# Nanobody edits at the surface of a bacterial 5-hydroxyisourate hydrolase

The target is a bacterial 5-hydroxyisourate hydrolase, an enzyme of uric acid breakdown. The site spans strands and adjoining loops, where nonpolar side chains lie among polar groups and accessible backbone.

Target sequence: MSEQTAARLTTHVLDTSLGRPASGIAVTLWRLGHGGGREKVAEAVTNADGRCDAPLMAGETFAVGEYELVFAAGTYFDATGRDLPEPKFLSDVVIRFGIADKTHYHVPLLISPFGYSTYRGS

Starting binder, a nanobody of 118 residues: EVQLVESGGRLVRTGGSLRLSCAASGSTSNVFLMGWFRQAPGKEREVVALILLSIGRTWHADFVKGRFTISRDNAKNTVYLQMNSLKPEDTAVYYCAAYDEDTLRPYWGQGTQVTVSS

This is the structural model for those sequences.
């Protein structure tokens, strides 16, 4: 359980307005290219624990580079019965980050209808 | 296992102030978020305030904004809830919560009763 297990990209989502895991959020991982393009690397939907069932990137797909995680927060807010203005203050939440070495990167999202936070977790 | 001990709940008059404390102990190394929930009789438990321990960022429920303030003392693994301008509708059992990275379902304390009289 050495190099392959250590090098992976994970996330989890907590709804801070409810204090509960955010289940059912669509998450897309993009790798950014030198020419300004981007390549879709993974897609997932968060489970009942607010996590993805598998790492978004691991093993041979794990690579150093620049990335974006895109969370479909607006769709999640709609599904949980929120009565929010249109357009929503938060619809897609985009986190651009870098991977500089082959280790575990945990990039969680703390989300509410009018604000969010991210950080590099463990 | 994380253990949480709340203290400070008591009877106070409307308009008064109160400070709650919650001390965390045990296996706290993965705890990243702490906060306070409350539950009034016949109601569901609801979030009052949360604090992200790494950087001190806070969230407060709309019904307490401007009146309650969460804070922390990382040296002691303690969080506080300063409660000002208390109203009868703030009467509830207040529970401390701690979240670790392994699960997003919080550990709970046993609760401390706050009663606000008119």

All structures are computed models of the target and binder together, and the binding outcomes are predictions drawn from them rather than measurements. Numbering is sequential along each chain and follows no antibody scheme.

In the starting binder, Phe32 of CDR1 lies against target His12, while framework residues Phe37 and Val47 meet target Gly19 and Leu18. CDR2 covers target Thr16, Leu110, Ser117 and Tyr119. CDR3 reaches target His12, Leu14, Gly19, Pro21 and the loop from Asp49 to Arg51. Every edit is made in the binder, on the best design so far, called the current lead.

## Asp102Trp/Leu104Ile

Carrying Asp102Trp/Leu104Ile, the binder is predicted to bind the target less readily. In the current lead, the Asp102 backbone hydrogen-bonds to target Arg51, and Leu104 rests against target His12, Pro21 and Gly50. The variant cannot be placed reliably, and the added bulk at 102 cannot be separated from the altered branching at 104. Neither edit is kept.

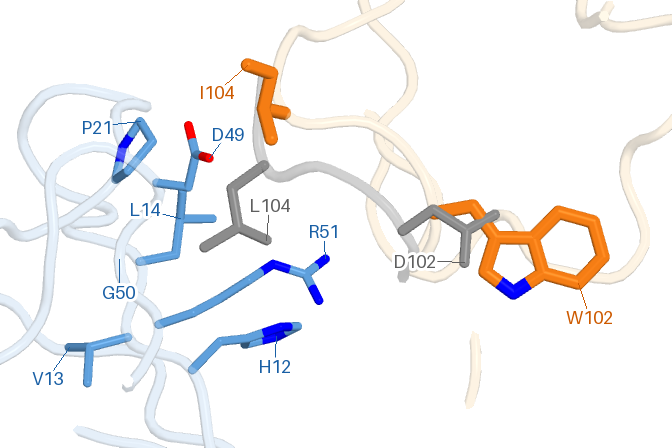
Asp102Trp/Leu104Ile is overlaid on the earlier design's pose, with old side chains gray, new ones orange and target residues, including His12, Pro21 and Arg51, blue. These views use one predicted model apiece and draw its polar contacts as dashes; a bond that most other predictions lack is treated as absent in the text.

## Phe32Asp

Computation gives weaker binding for Phe32Asp. A ring that lies against target His12 gives way to a short carboxylate, and no dependable binding geometry emerges. The patch may prefer a broad nonpolar surface to a charge that is costly to strip of water. Phe32 stays.

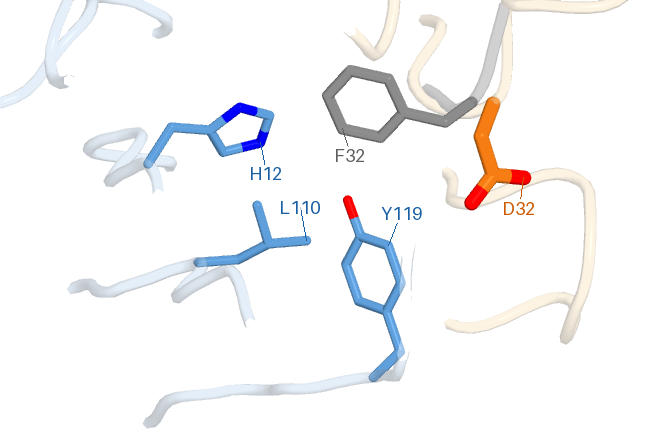
Phe32Asp is overlaid on the earlier design's pose beside target His12, Leu110 and Tyr119.

## Tyr99Leu/Arg105Trp

Versus the current lead, the Tyr99Leu/Arg105Trp variant is predicted to be the weaker binder. Binder Tyr99 contacts target Leu14 and Gly19 and hydrogen-bonds to the Gly19 backbone, while binder Arg105 forms a salt bridge with target Asp49. Neither replacement can reproduce its predecessor's polar interaction, so either might be responsible, although the new contacts are uncertain. Both edits are dropped.

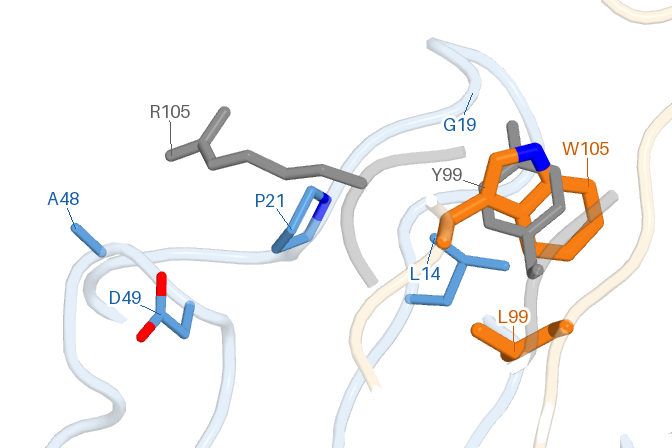
Tyr99Leu/Arg105Trp is shown with target Leu14, Gly19 and Asp49.

## Arg57Thr

As a result of Arg57Thr, predicted affinity falls. Binder Arg57 hydrogen-bonds to target Ser117, and threonine may be too short to span that gap, though the model does not settle on a position for this variant. The starting design remains the current lead.

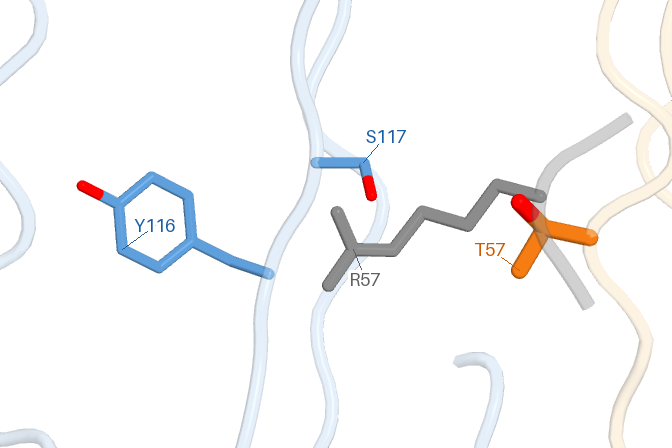
Arg57Thr is shown beside target Tyr116 and Ser117.

## Asp102Glu

With Asp102Glu, the binder is expected to bind about as before. Both residues hydrogen-bond to target Arg51 through their own backbone, which plausibly explains why a longer side chain of the same charge matters little. The edit is not carried forward.

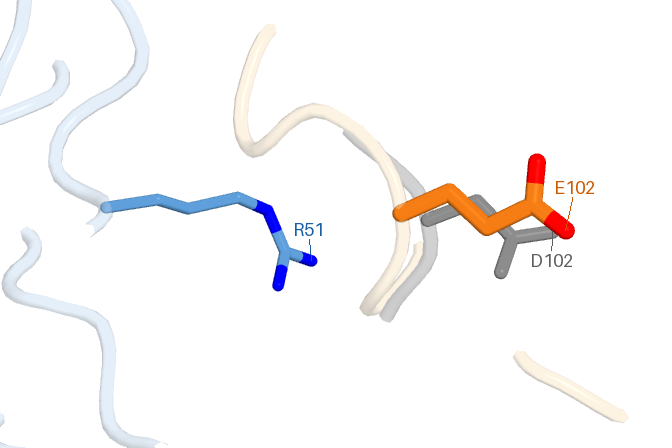
Asp102Glu is shown beside target Arg51.

## Leu50Ile

The computed outcome for Leu50Ile is weaker binding. Binder Leu50 sits against target Thr16, whereas the variant has no well-defined placement. Isoleucine is equally large and nonpolar but branches nearer the backbone, suggesting that shape matters here. Leu50 is retained.

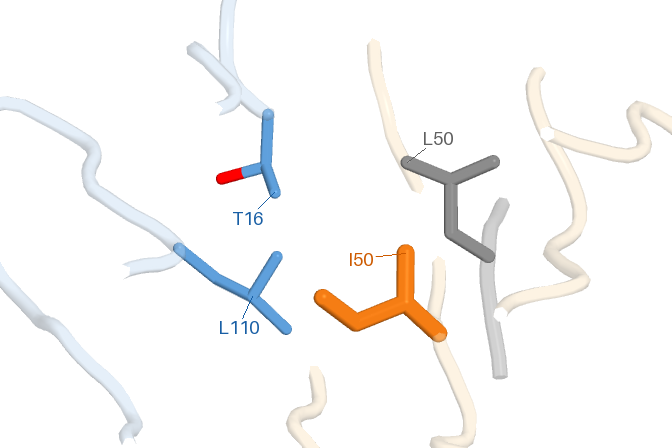
Leu50Ile is shown with target Thr16 and Leu110.

## Arg57Thr/Trp59Gln

Against the current lead, the Arg57Thr/Trp59Gln variant is predicted to be the stronger binder. Binder Trp59 lies across target Thr16, Leu110 and Ser117; Gln59 instead hydrogen-bonds to target Thr16 and Ser112. Thr57 only grazes target Ser117, giving up the arginine's hydrogen bond. Elsewhere, binder Glu101 gains a hydrogen bond to target Tyr119, while binder Phe32 and Leu104 lose contact with target His12 and Pro21, respectively.

Since Arg57Thr alone is unfavorable, the benefit probably comes from Gln59, by itself or together with the smaller neighbor. An amide both donates and accepts hydrogen bonds, which should suit a threonine and a serine. This variant becomes the current lead.

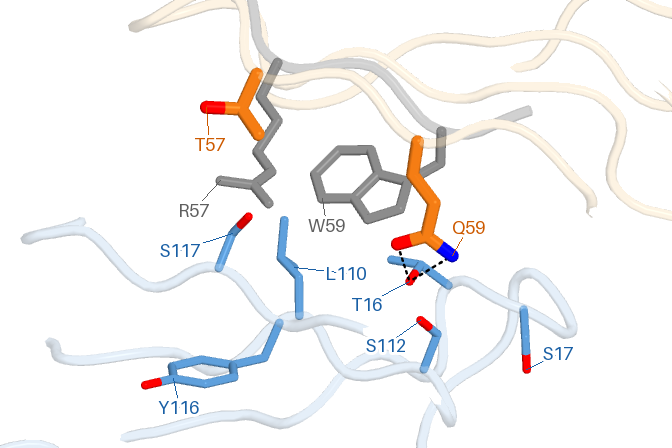
Arg57Thr/Trp59Gln is shown with target Thr16, Leu110, Ser112 and Ser117.

## Ser54Pro

Ser54Pro brings a large gain in predicted affinity. Binder Ser54 has no persistent contact with the target, whereas Pro54 rests against target Tyr119. Proline rings pair well with aromatic faces, and the restricted backbone may also hold CDR2 in a suitable shape. The edit joins the current lead.

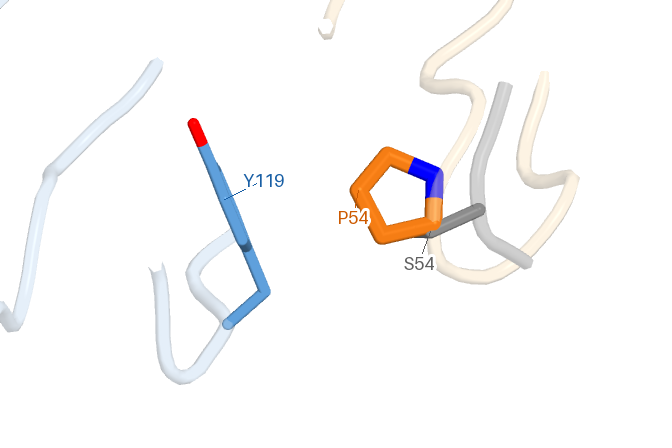
Ser54Pro is shown beside target Tyr119.

## Tyr99Phe

Bearing Tyr99Phe, the binder is predicted to bind far less readily. The ring still meets target Leu14 and Gly19, but the hydrogen bond to the Gly19 backbone disappears. Binder Val47 also leaves target Leu18, while binder Phe32 gains contact with target Leu110. Because only a hydroxyl is removed, its bond to the target backbone appears to be an important anchor. Tyr99 stays.

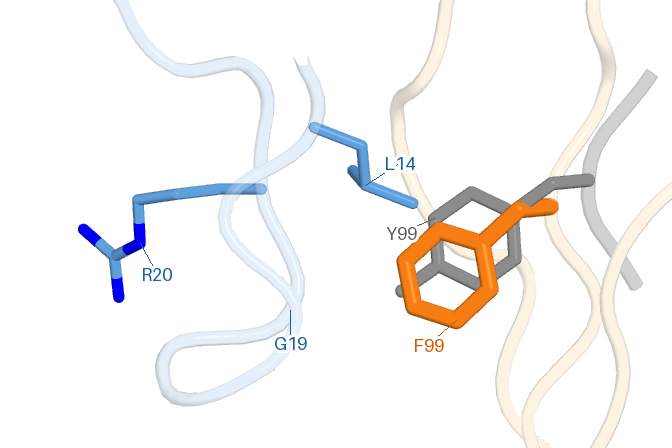
Tyr99Phe is shown with target Leu14, Gly19 and Arg20.

## Asp100Thr

Tighter binding is computed for Asp100Thr. Neither residue touches the target consistently, so direct contacts do not explain the result. Nearby, however, binder Glu101 gains packing against target Tyr119, and binder Leu104 against target Leu14. A neutral, branched residue may help arrange CDR3 so that its neighbors fit more closely. The edit is carried forward.

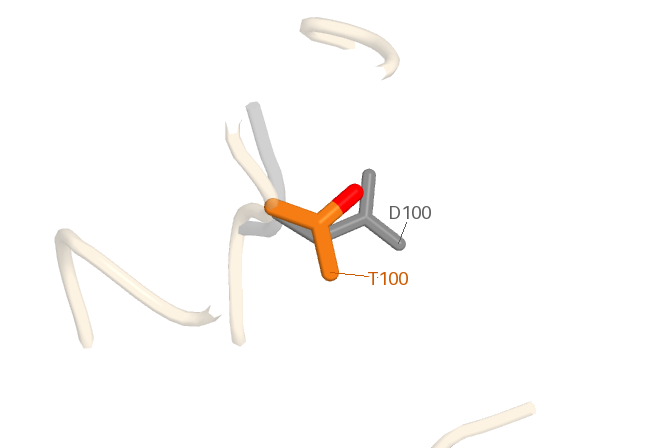
Asp100Thr is shown with no target residue near enough to be drawn.

## Gln59Trp

Relative to the current lead, the Gln59Trp variant is modeled as the weaker binder. Restoring tryptophan recovers packing against target Thr16, Leu110 and Ser117 but sacrifices the hydrogen bonds to Thr16 and Ser112. This reversion isolates position 59 and supports the inference that polar pairing is worth more here than aromatic bulk. Gln59 is retained.

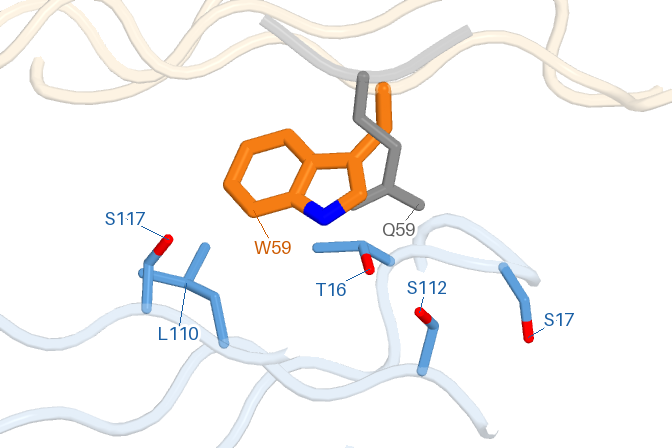
Gln59Trp is shown with target Thr16, Leu110, Ser112 and Ser117.

## Tyr99Asn/Asp102Ala

As a result of Tyr99Asn/Asp102Ala, predicted affinity drops sharply. The variant's contacts cannot be assigned with confidence. Asparagine is polar but probably too short to replace tyrosine against target Leu14 and Gly19, whereas alanine could in principle keep the backbone bond to target Arg51. Position 99 is thus the likelier cause, though the paired edits leave this unproven. Neither is kept.

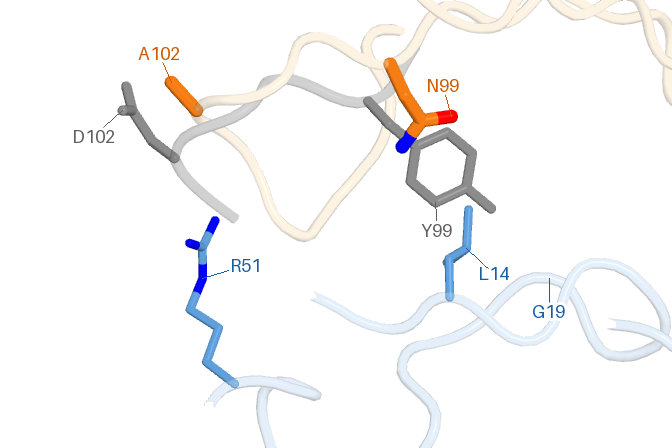
Tyr99Asn/Asp102Ala is shown with target Leu14, Gly19 and Arg51.

## Gln59Glu/Leu104Trp

With Gln59Glu/Leu104Trp, the binder is expected to bind less readily. Glu59 keeps the hydrogen bonds to target Thr16 and Ser112 but loses the packing against Thr16. In the current lead, Leu104 now contacts target His12, Val13, Leu14 and Pro21; Trp104 exchanges Pro21 for Pro108 and adds a hydrogen bond to His12. Binder Leu33 picks up target Leu110, while binder Phe32 loses the contact with target His12 that the current lead has regained.

The charge at 59, the bulk at 104 or both may outweigh the new contacts. The current lead is unchanged.

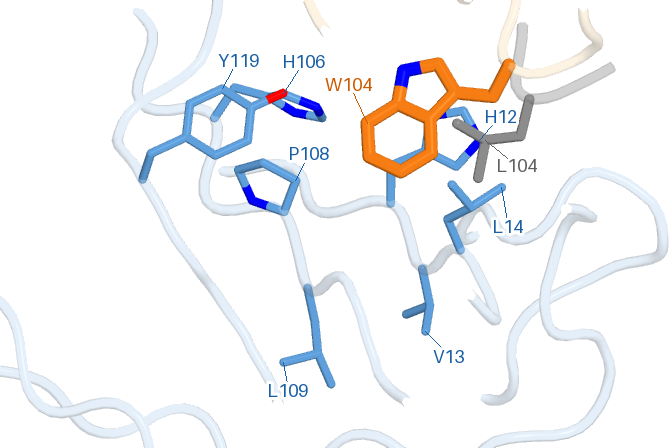
Leu104Trp is shown with target His12, Val13, Leu14 and Pro108.

## Leu104Arg

Computation gives much weaker binding for Leu104Arg. Leucine occupies a largely nonpolar patch formed by target His12, Val13, Leu14 and Pro21, and the arginine variant finds no reliable docking position. A long, charged side chain is probably hard to accommodate there. The edit is discarded.

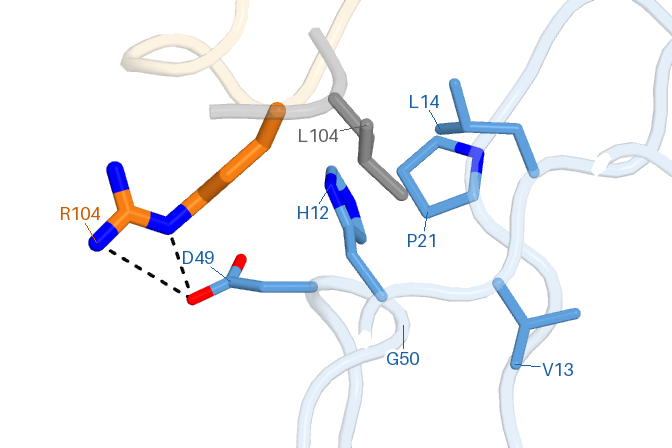
Leu104Arg is shown with target His12, Val13, Leu14 and Pro21.

## Leu104Ser

Compared with the current lead, the Leu104Ser variant is predicted to be by far the weaker binder. Ser104 leaves the leucine's patch to touch and hydrogen-bond with target Asp49, and the backbone of binder Thr103 gains a bond to target Arg51. Meanwhile, binder Arg105 loses its salt bridge to Asp49, and binder Phe32 parts from target His12. The new polar contacts apparently cannot repay the lost packing and charge pairing. Leu104 stays.

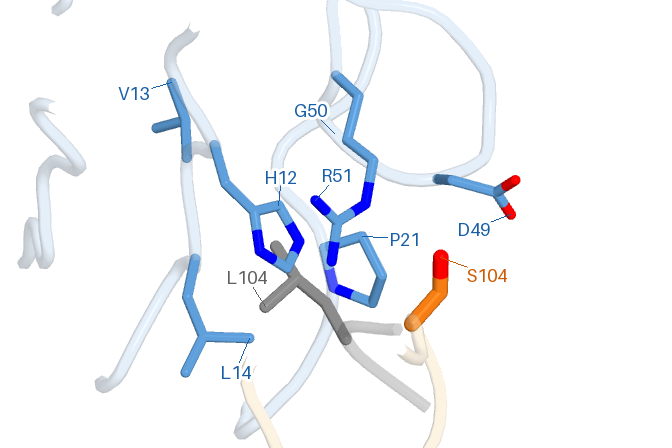
Leu104Ser is shown with target His12, Leu14, Asp49 and Arg51.

## Asn30Asp

With Asn30Asp, predicted affinity is essentially neither gained nor lost. Both side chains merely brush target Ser122, so the added charge probably remains in solvent at the rim of the interface. The edit is not adopted.

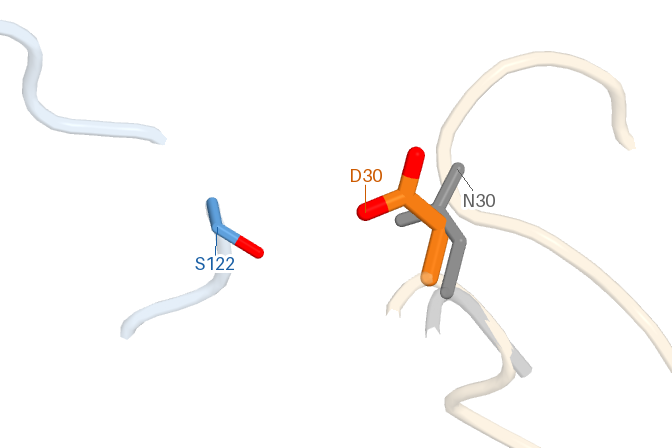
Asn30Asp is shown beside target Ser122.

## Tyr99Arg

Carrying Tyr99Arg, the binder is predicted to bind much less readily. Tyrosine lies against target Leu14 and bonds to the Gly19 backbone, while the variant's arrangement is unresolved. Arginine can donate hydrogen bonds but, like leucine, phenylalanine and asparagine, lacks the hydroxyl-bearing ring that this position seems to need. The current lead stands.

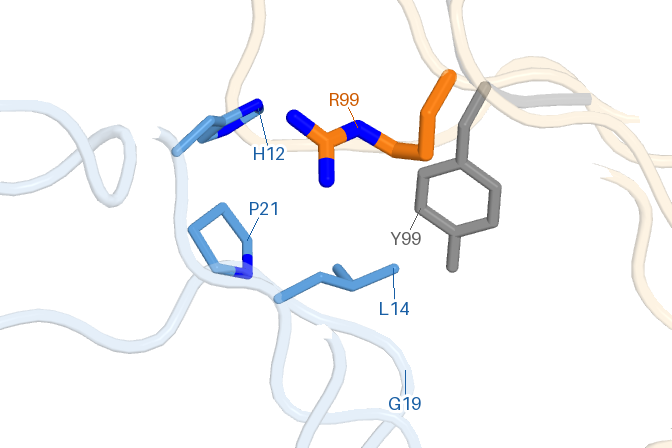
Tyr99Arg is shown with target His12, Leu14, Gly19 and Pro21.

## Arg57Thr/Trp59Gln with Ser54Pro and Asp100Thr

The best design overall carries Ser54Pro/Arg57Thr/Trp59Gln/Asp100Thr. It is predicted to bind far better than the starting nanobody, and its interface is modeled with confidence.

Final sequence: EVQLVESGGRLVRTGGSLRLSCAASGSTSNVFLMGWFRQAPGKEREVVALILLPIGTTQHADFVKGRFTISRDNAKNTVYLQMNSLKPEDTAVYYCAAYTEDTLRPYWGQGTQVTVSS

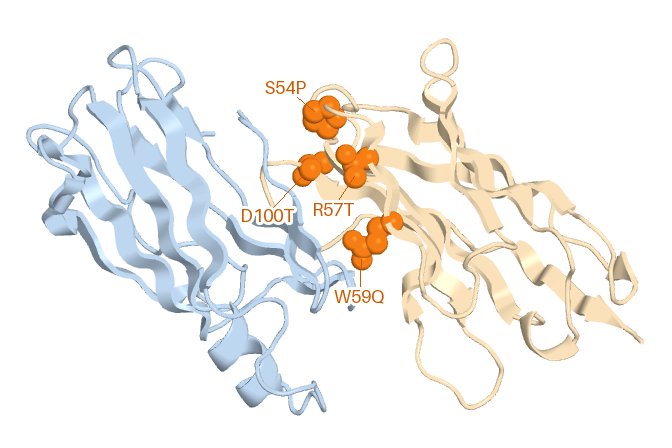
The whole final complex is shown with the target pale blue, the binder pale orange and the side chains that differ from the start as orange spheres.

## What the target wants from a binder

In the binder's CDR3, the predictions favor tyrosine at 99, with its ring against target Leu14 and its hydroxyl available to the Gly19 backbone, and leucine at 104, on target His12, Val13, Leu14 and Pro21. Threonine is preferred to aspartate at 100, apparently for an indirect effect on the loop. Binder Glu101 and Asp102 hold target Arg51 through their backbones, with either acidic residue serving at 102. Glu101 also engages target Tyr119, and binder Arg105 pairs with target Asp49, although neither is tested alone.

In CDR2, the models favor proline at 54 against target Tyr119, glutamine at 59 (alongside Thr57) bonding to target Thr16 and Ser112, and leucine at 50 on Thr16. In CDR1 they prefer phenylalanine to aspartate at 32, beside target His12 and Tyr119. Binder Phe37, Val47 and Leu52 supply further nonpolar contacts that are never varied.

The predictions argue most strongly against replacing Tyr99, even with phenylalanine, and against a charged or small polar residue at 104. They also disfavor isoleucine at 50, tryptophan at 59 and shortening Arg57 to threonine while Trp59 remains. Overall, they favor hydrogen bonds where the target offers polar partners, provided the close packing around target Leu14 and Tyr119 is preserved.